The binder covers a surface made of a helix face, a neighbouring strand and nearby loops, where nonpolar side chains lie among many arginines. The target is a nucleotidyltransferase domain-containing protein from Adlercreutzia, possibly a single domain of it.

Target: MENSAIRTPAHPVGISDGLIEELASAIAGRVPGVRELILFGSRADGTYSSDSDLDLFVLVDGYERDRLHTTMACAAAAAAPARRRGLKRDVIAASVGDYRQRRAMAGSVEQEVYLKGVTIYAA

Starting design, a 68-residue minibinder: MESEERMYYRIANRLLDILEKLGFPGNSYEDFEEIFYELFEAYVKEGKSEKEVKEEAKRLIEEAMERR

Here is the predicted structure of the unmutated complex.
Amino acid sequence: MENSAIRTPAHPVGISDGLIEELASAIAGRVPGVRELILFGSRADGTYSSDSDLDLFVLVDGYERDRLHTTMACAAAAAAPARRRGLKRDVIAASVGDYRQRRAMAGSVEQEVYLKGVTIYAA
Amino acid sequence: MESEERMYYRIANRLLDILEKLGFPGNSYEDFEEIFYELFEAYVKEGKSEKEVKEEAKRLIEEAMERR
């Protein structure tokens, strides 16, 4: 597997390079159309503790059935990598179109991801 | 305060954790999709407690295993 799609964060984040590689492989290898994996929340901004969740946003070309179904597929793929590190993952997926529309909406998760997220994978 | 959008998907992630712990037949999302959606509706729409959802999950998984 070529790792040219992995993005090394410009600053330290609360997950290891090994976990980044495992998440990218698991999610992009199982879910079609993955564009980006974006870390957000405390592990992205450095306010995390050992008990903090792994907050991950998955940007996709389009949904297989709907957003919930696509989110579930991504979350299922991420479960084992996160569990091996003792982390509780919280995964949300969105299509590129929904992301672009919703990141302009105050209070949305997409806006938080847009303003504060750290891209760890980009196809 | 967590947004309604974020809470909705957090519930979905937690339900996946519950199903995984219960060791249902099959190890992929597709194997438990029907069970997942039934439980998700009970949790979100009917206001069932996490305990009630776990008990229903055990029942549905046992029934699925008996069909195999």

Binder helix 1 runs along the target's strand (R89 to I92) and helix, while helix 2 meets target L68, H69 and M72. Every structure and effect described here comes from prediction, with no binding measured. Each mutant is compared with the working design, the best so far.

## Mutant 1

R6->M + Y9->G + Y29->M reduces predicted binding. Glycine leaves almost nothing of Y9's packing against target R67, L68, T71 and I92. Binder position 6 loses its salt bridges, position 29 leaves target H69, and the pose shifts. The missing ring is a plausible cause, though it is not tested alone.

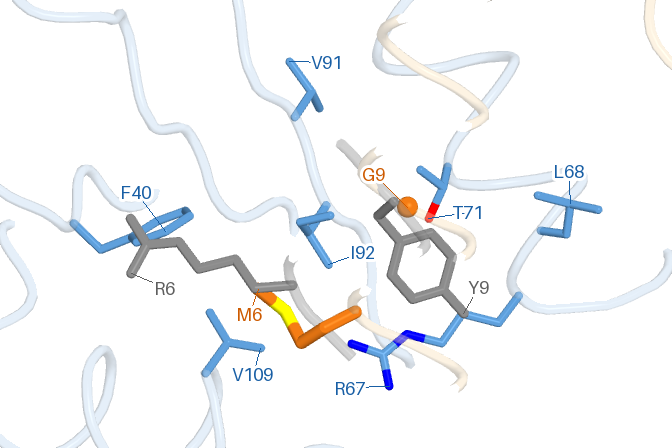
R6->M and Y9->G near target R67, L68, I92 and V109, with old side chains gray, new ones orange and target residues blue. Each close-up shows one of several predicted models, with close polar atoms joined by dashes; some don't hold up in repeat predictions, and the text doesn't count them.

## Mutant 2

N13->H is predicted to be harmful. Histidine keeps the hydrogen bond to the target's V91 backbone and reaches A75, but the backbone bond to R89 disappears. The ring may fit less well than a small amide beside the strand.

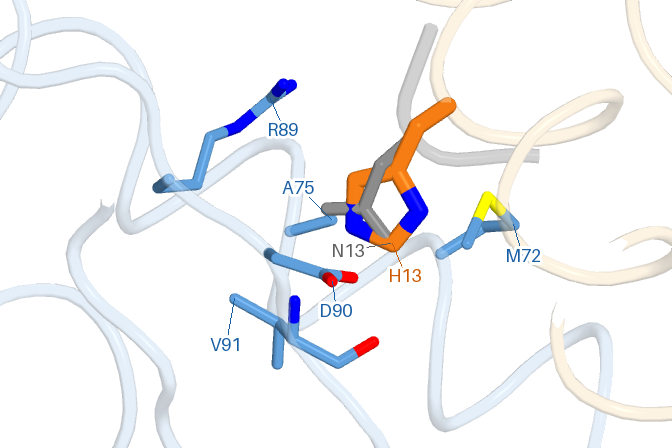
N13->H beside target A75, R89, D90 and V91.

## Mutant 3

With D17->Y, predicted binding is essentially unchanged. Tyrosine gives up the salt bridge to target R89 and lies against K88. Binder E20 now pairs with R89, which may compensate. The edit is not kept.

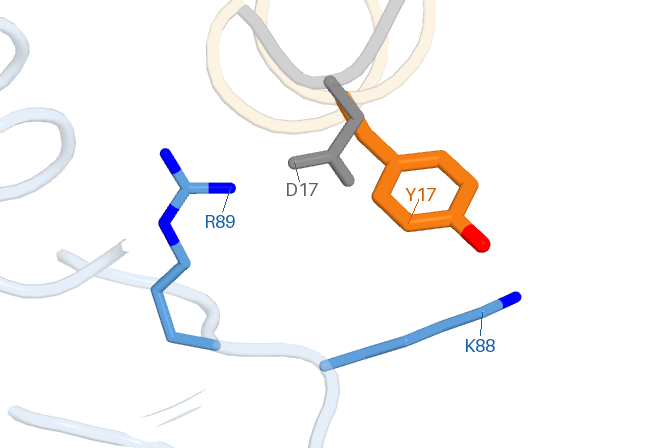
D17->Y with target K88 and R89.

## Mutant 4

M1->S improves the modelled interface. Methionine has no stable contact and serine only grazes target G107, so the contacts do not explain the gain. This becomes the working design.

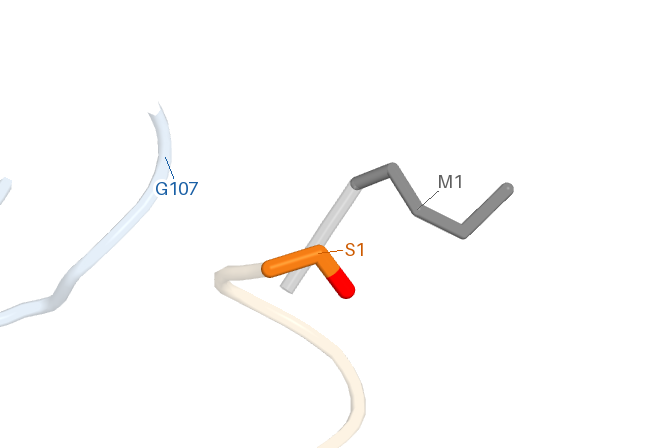
M1->S near target G107, with the old binder overlaid on the new pose.

## Mutant 5

Predicted affinity falls sharply with A12->S + R14->Q + Y29->N. The complex cannot be modelled with confidence, leaving no new contacts to read. The edits remove R14's salt bridge to target D90 and the tyrosine bonded to target H69, but the cause is unresolved.

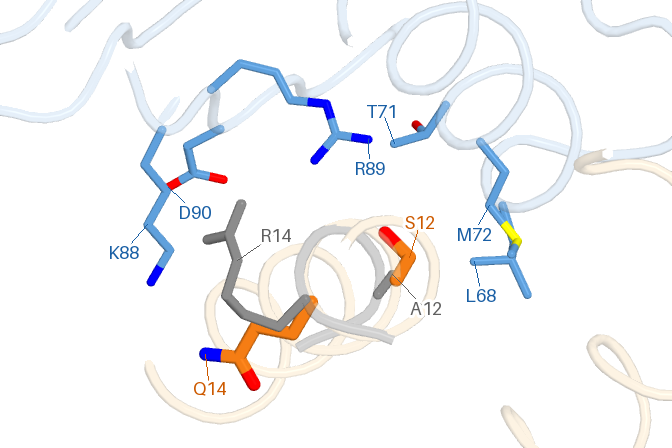
R14->Q and A12->S with target L68, K88, R89 and D90.

## Mutant 6

Y9->D + A12->M + D17->Y greatly reduces predicted binding. Again no reliable pose emerges. D17->Y is harmless alone in the model, so suspicion falls on the charge replacing the packed Y9 ring, or on added bulk at binder position 12.

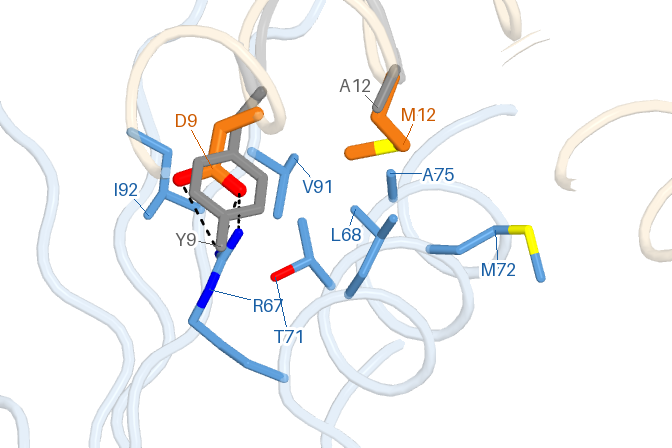
Y9->D and A12->M with target R67, L68, T71 and I92.

## Mutant 7

The modelled interface deteriorates badly with E2->T + Y9->E + R10->Y. Binder E9 loses the tyrosine's packing and sits near target D55 and D90, where like charges probably repel. The binder also loses R10's salt bridge to D90 and E2's backbone hydrogen bond to target G107.

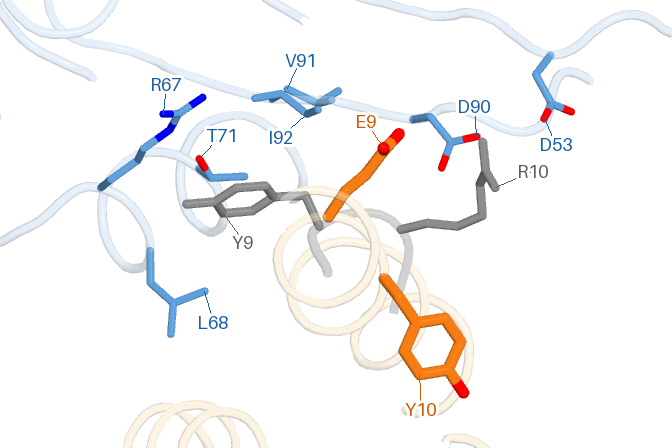
Y9->E and R10->Y with target D53, R67, D90 and I92.

## Mutant 8

E2->S + L16->V + Y29->S is predicted to be helpful. Valine keeps the leucine's packing on target A75 and A76. The hydrogen bonds from binder positions 2 and 29 to target G107 and H69 go, so neither seems essential. Binder N13 gains packing on target V91, and E33 on H69. No edit can be credited alone, and all three enter the working design.

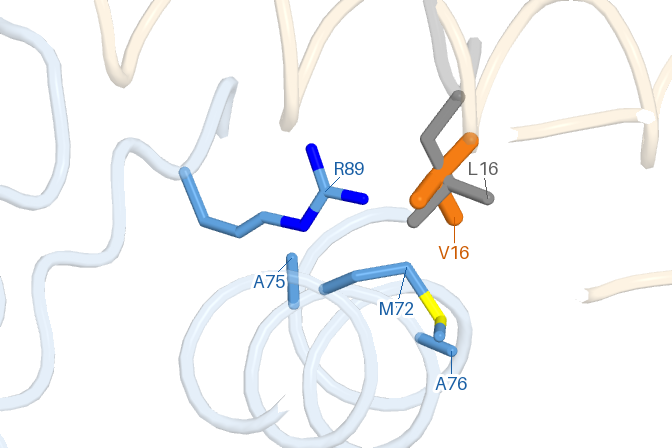
L16->V with target M72, A75 and A76.

## Mutant 9

E5->D + R6->L + F40->Y makes predicted affinity fall steeply. The shorter aspartate loses the salt bridges to target R67 and R102, leucine leaves target V109 and E112, and tyrosine no longer rests on target L68. The losses span both binder helices and cannot be separated.

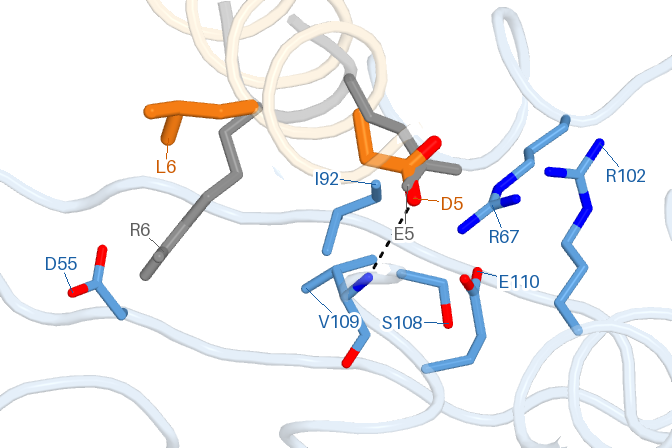
E5->D and R6->L with target R67, R102 and V109.

## Mutant 10

S2->L + A12->L + F40->W is predicted to be very harmful. Yet binder L2 gains packing on target G107, V109 and E112, L12 presses on L68, T71 and M72, and W40 stays on L68. Binder E5 and Y9 both lose target R67, suggesting that the extra bulk disturbs how helix 1 sits.

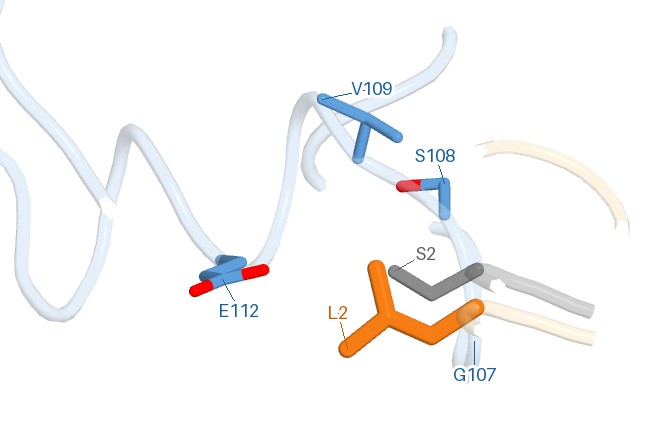
S2->L with target G107, S108, V109 and E112.

## Mutant 11

Predicted binding is reduced by D17->N + E20->D + E33->D. Neutral N17 loses the salt bridge to target R89, while D20 still pairs with R83. Binder D33 keeps the hydrogen bond to target H69 and gains R30, but stops packing on H69. Shorter acids may fit less well, though no edit is isolated.

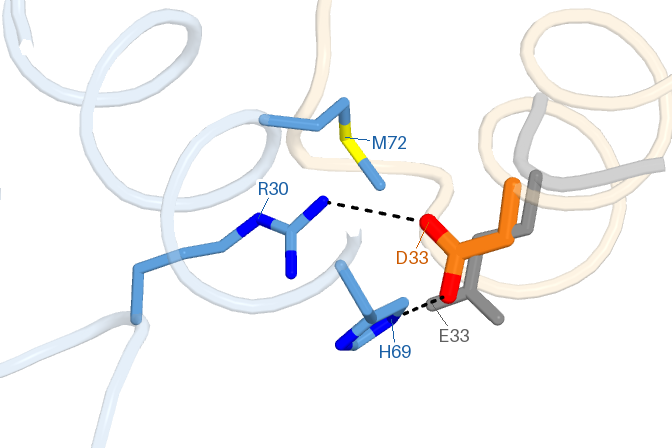
E33->D with target R30, H69 and M72.

## Mutant 12

With F36->L, the modelled interface deteriorates greatly. Phenylalanine spans target L68 and M72, whereas leucine reaches only M72, and binder F32 slips off M72 too. This nonpolar patch appears to need the broad aromatic ring.

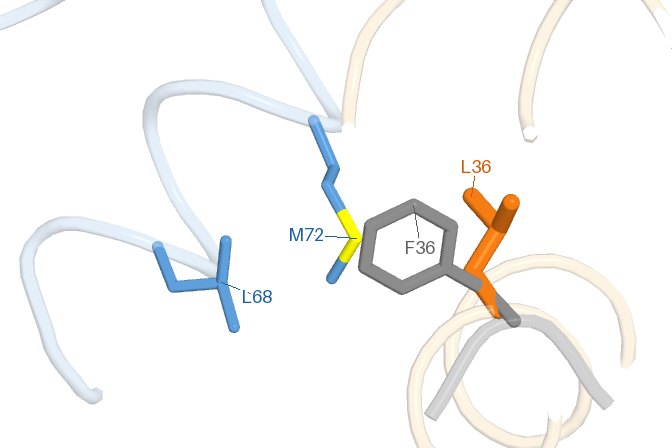
F36->L with target L68 and M72.

## Mutant 13

S2->I + N27->D + M65->R is predicted to be harmless, with no real gain, and is not kept. Isoleucine rests on target G107 and S108, binder D27 only brushes target R30, and binder position 65 stays clear of the target.

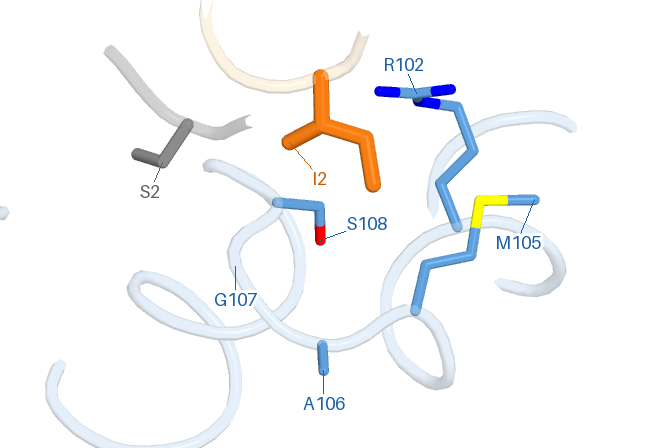
S2->I near target G107 and S108, with the old binder overlaid on the new pose.

## Mutant 14

Predicted affinity drops a long way with S1->Q + N13->D + E20->M. No trustworthy pose remains. Aspartate would put a negative charge beside target D90, and methionine cannot keep the salt bridge to target R83. Either could contribute.

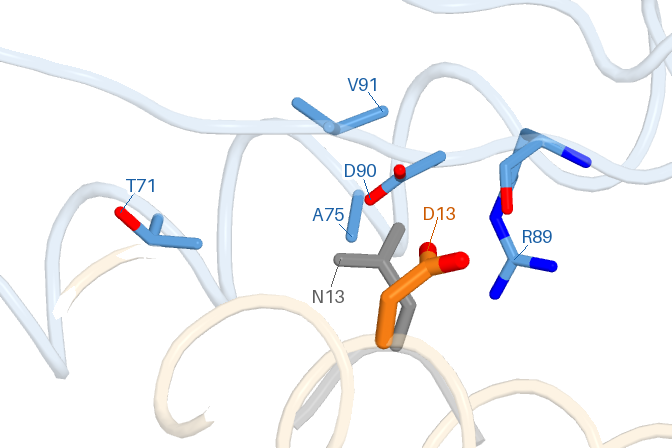
N13->D with target R89, D90 and V91.

## Mutant 15

Y9->F leaves predicted binding about the same and is not kept. The ring still contacts target R67, T71 and I92, though no longer L68, so the hydroxyl appears dispensable.

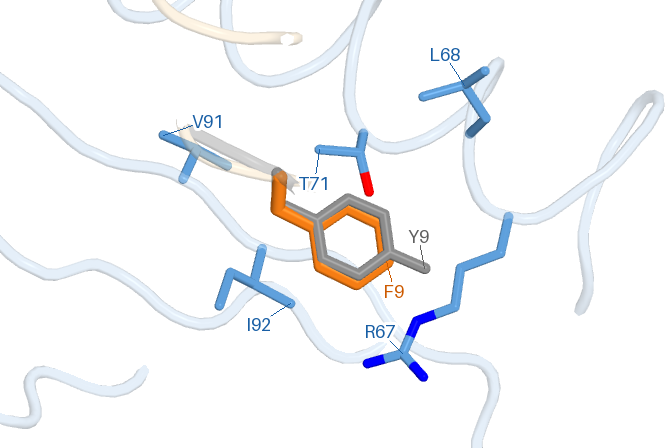
Y9->F with target R67, L68, T71 and I92.

## Mutant 16

Predicted affinity rises with S2->L + Y9->F + G26->V. Binder L2 settles on target M105 and S108, and F9 keeps the tyrosine's packing. Where glycine had no lasting contact, V26 packs on target A76 and its backbone hydrogen-bonds to R30. Binder N27 also gains hydrogen bonds to R30 and the A76 backbone. Since Y9->F alone changes little, the newly engaged loop is a likely contributor, though L2 may help. All three edits join the working design.

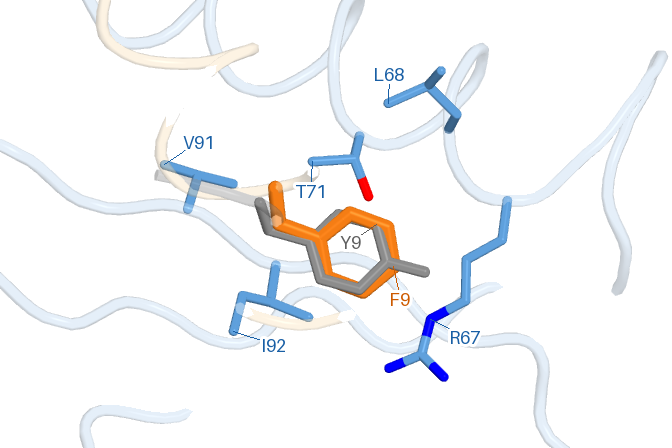
Y9->F among target R67, L68, T71, V91 and I92.

## Mutant 17

A12->L + F32->A + K58->R sharply reduces predicted binding. Alanine loses F32's packing on target M72 and A76, while L12 pushes against target L68, T71 and M72 and the pose shifts. Binder position 58 makes no contact. Crowding at 12 and a gap at 32 are both plausible causes.

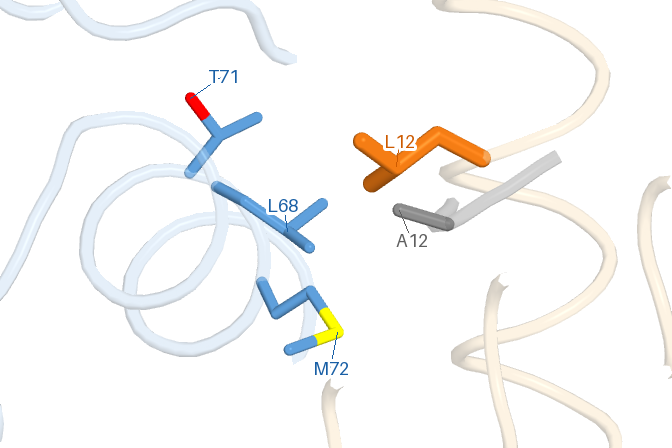
A12->L with target L68, T71 and M72.

## Mutant 18

Predicted binding is effectively unchanged by L2->S + E5->L + R6->M, which is not kept. Binder position 2 leaves the target, and the salt bridges from 5 and 6 to target R67, R102 and E112 vanish. Methionine packs on target I92 and V109, perhaps offsetting these losses.

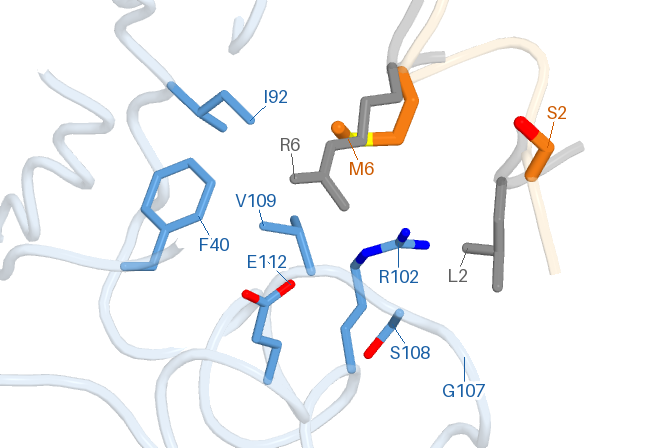
R6->M and L2->S with target I92, S108, V109 and E112.

## Mutant 19

L2->A + R6->N + F40->Y is predicted to be strongly harmful. Alanine contacts target G107 and S108 but not M105. Asparagine loses the salt bridge to target E112 and only skims V109, and tyrosine again leaves target L68. As in mutant 9, a shorter residue 6 accompanies F40->Y, so their effects remain entangled.

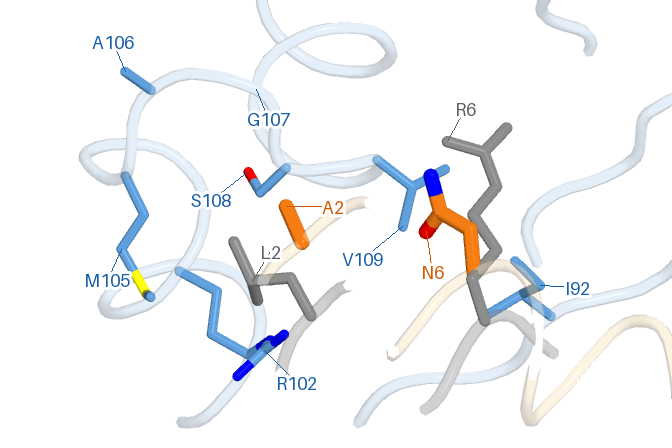
L2->A and R6->N with target M105, G107, S108 and V109.

## What the target wants

The best design is mutant 16, carrying M1->S + E2->L + Y9->F + L16->V + G26->V + Y29->S relative to the start. Its interface is confidently modelled and its predicted binding is greatly improved.

Final design: SLSEERMYFRIANRLVDILEKLGFPVNSSEDFEEIFYELFEAYVKEGKSEKEVKEEAKRLIEEAMERR

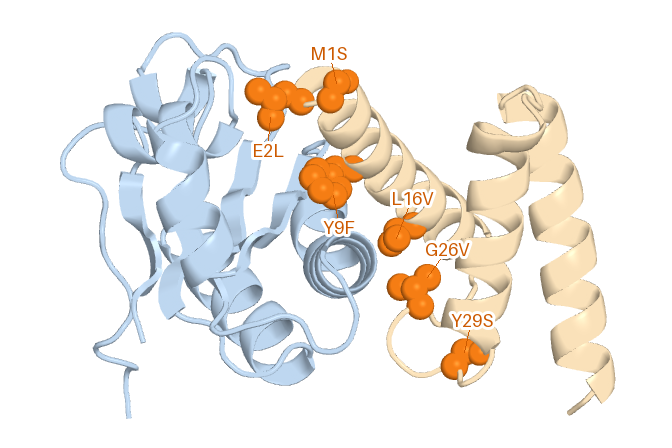
The final complex, with the target pale blue, the binder pale orange and side chains that differ from the start as orange spheres.

The predictions favor an aromatic core: tyrosine or phenylalanine at binder position 9 against target R67, L68, T71 and I92, and phenylalanine at 36 on target M72. Binder F32 and F40 flank this patch and seem worth keeping, though they change only alongside other edits. Asparagine at 13 suits the target strand, and valines at 16 and 26 suit the alanine-rich helix face, with the binder loop bonding to target R30.

The edges are more tolerant. Binder positions 2 and 17 accept different side chains, and the salt bridges at 5 and 6 can go when long nonpolar residues replace them together, with methionine still reaching target V109.

The predictions argue most directly against leucine at binder position 36 and histidine at 13. On evidence from combined edits only, also avoid glycine at 9, acids at 9 or 13 near target D90, anything larger than alanine at 12, and tyrosine or tryptophan at 40.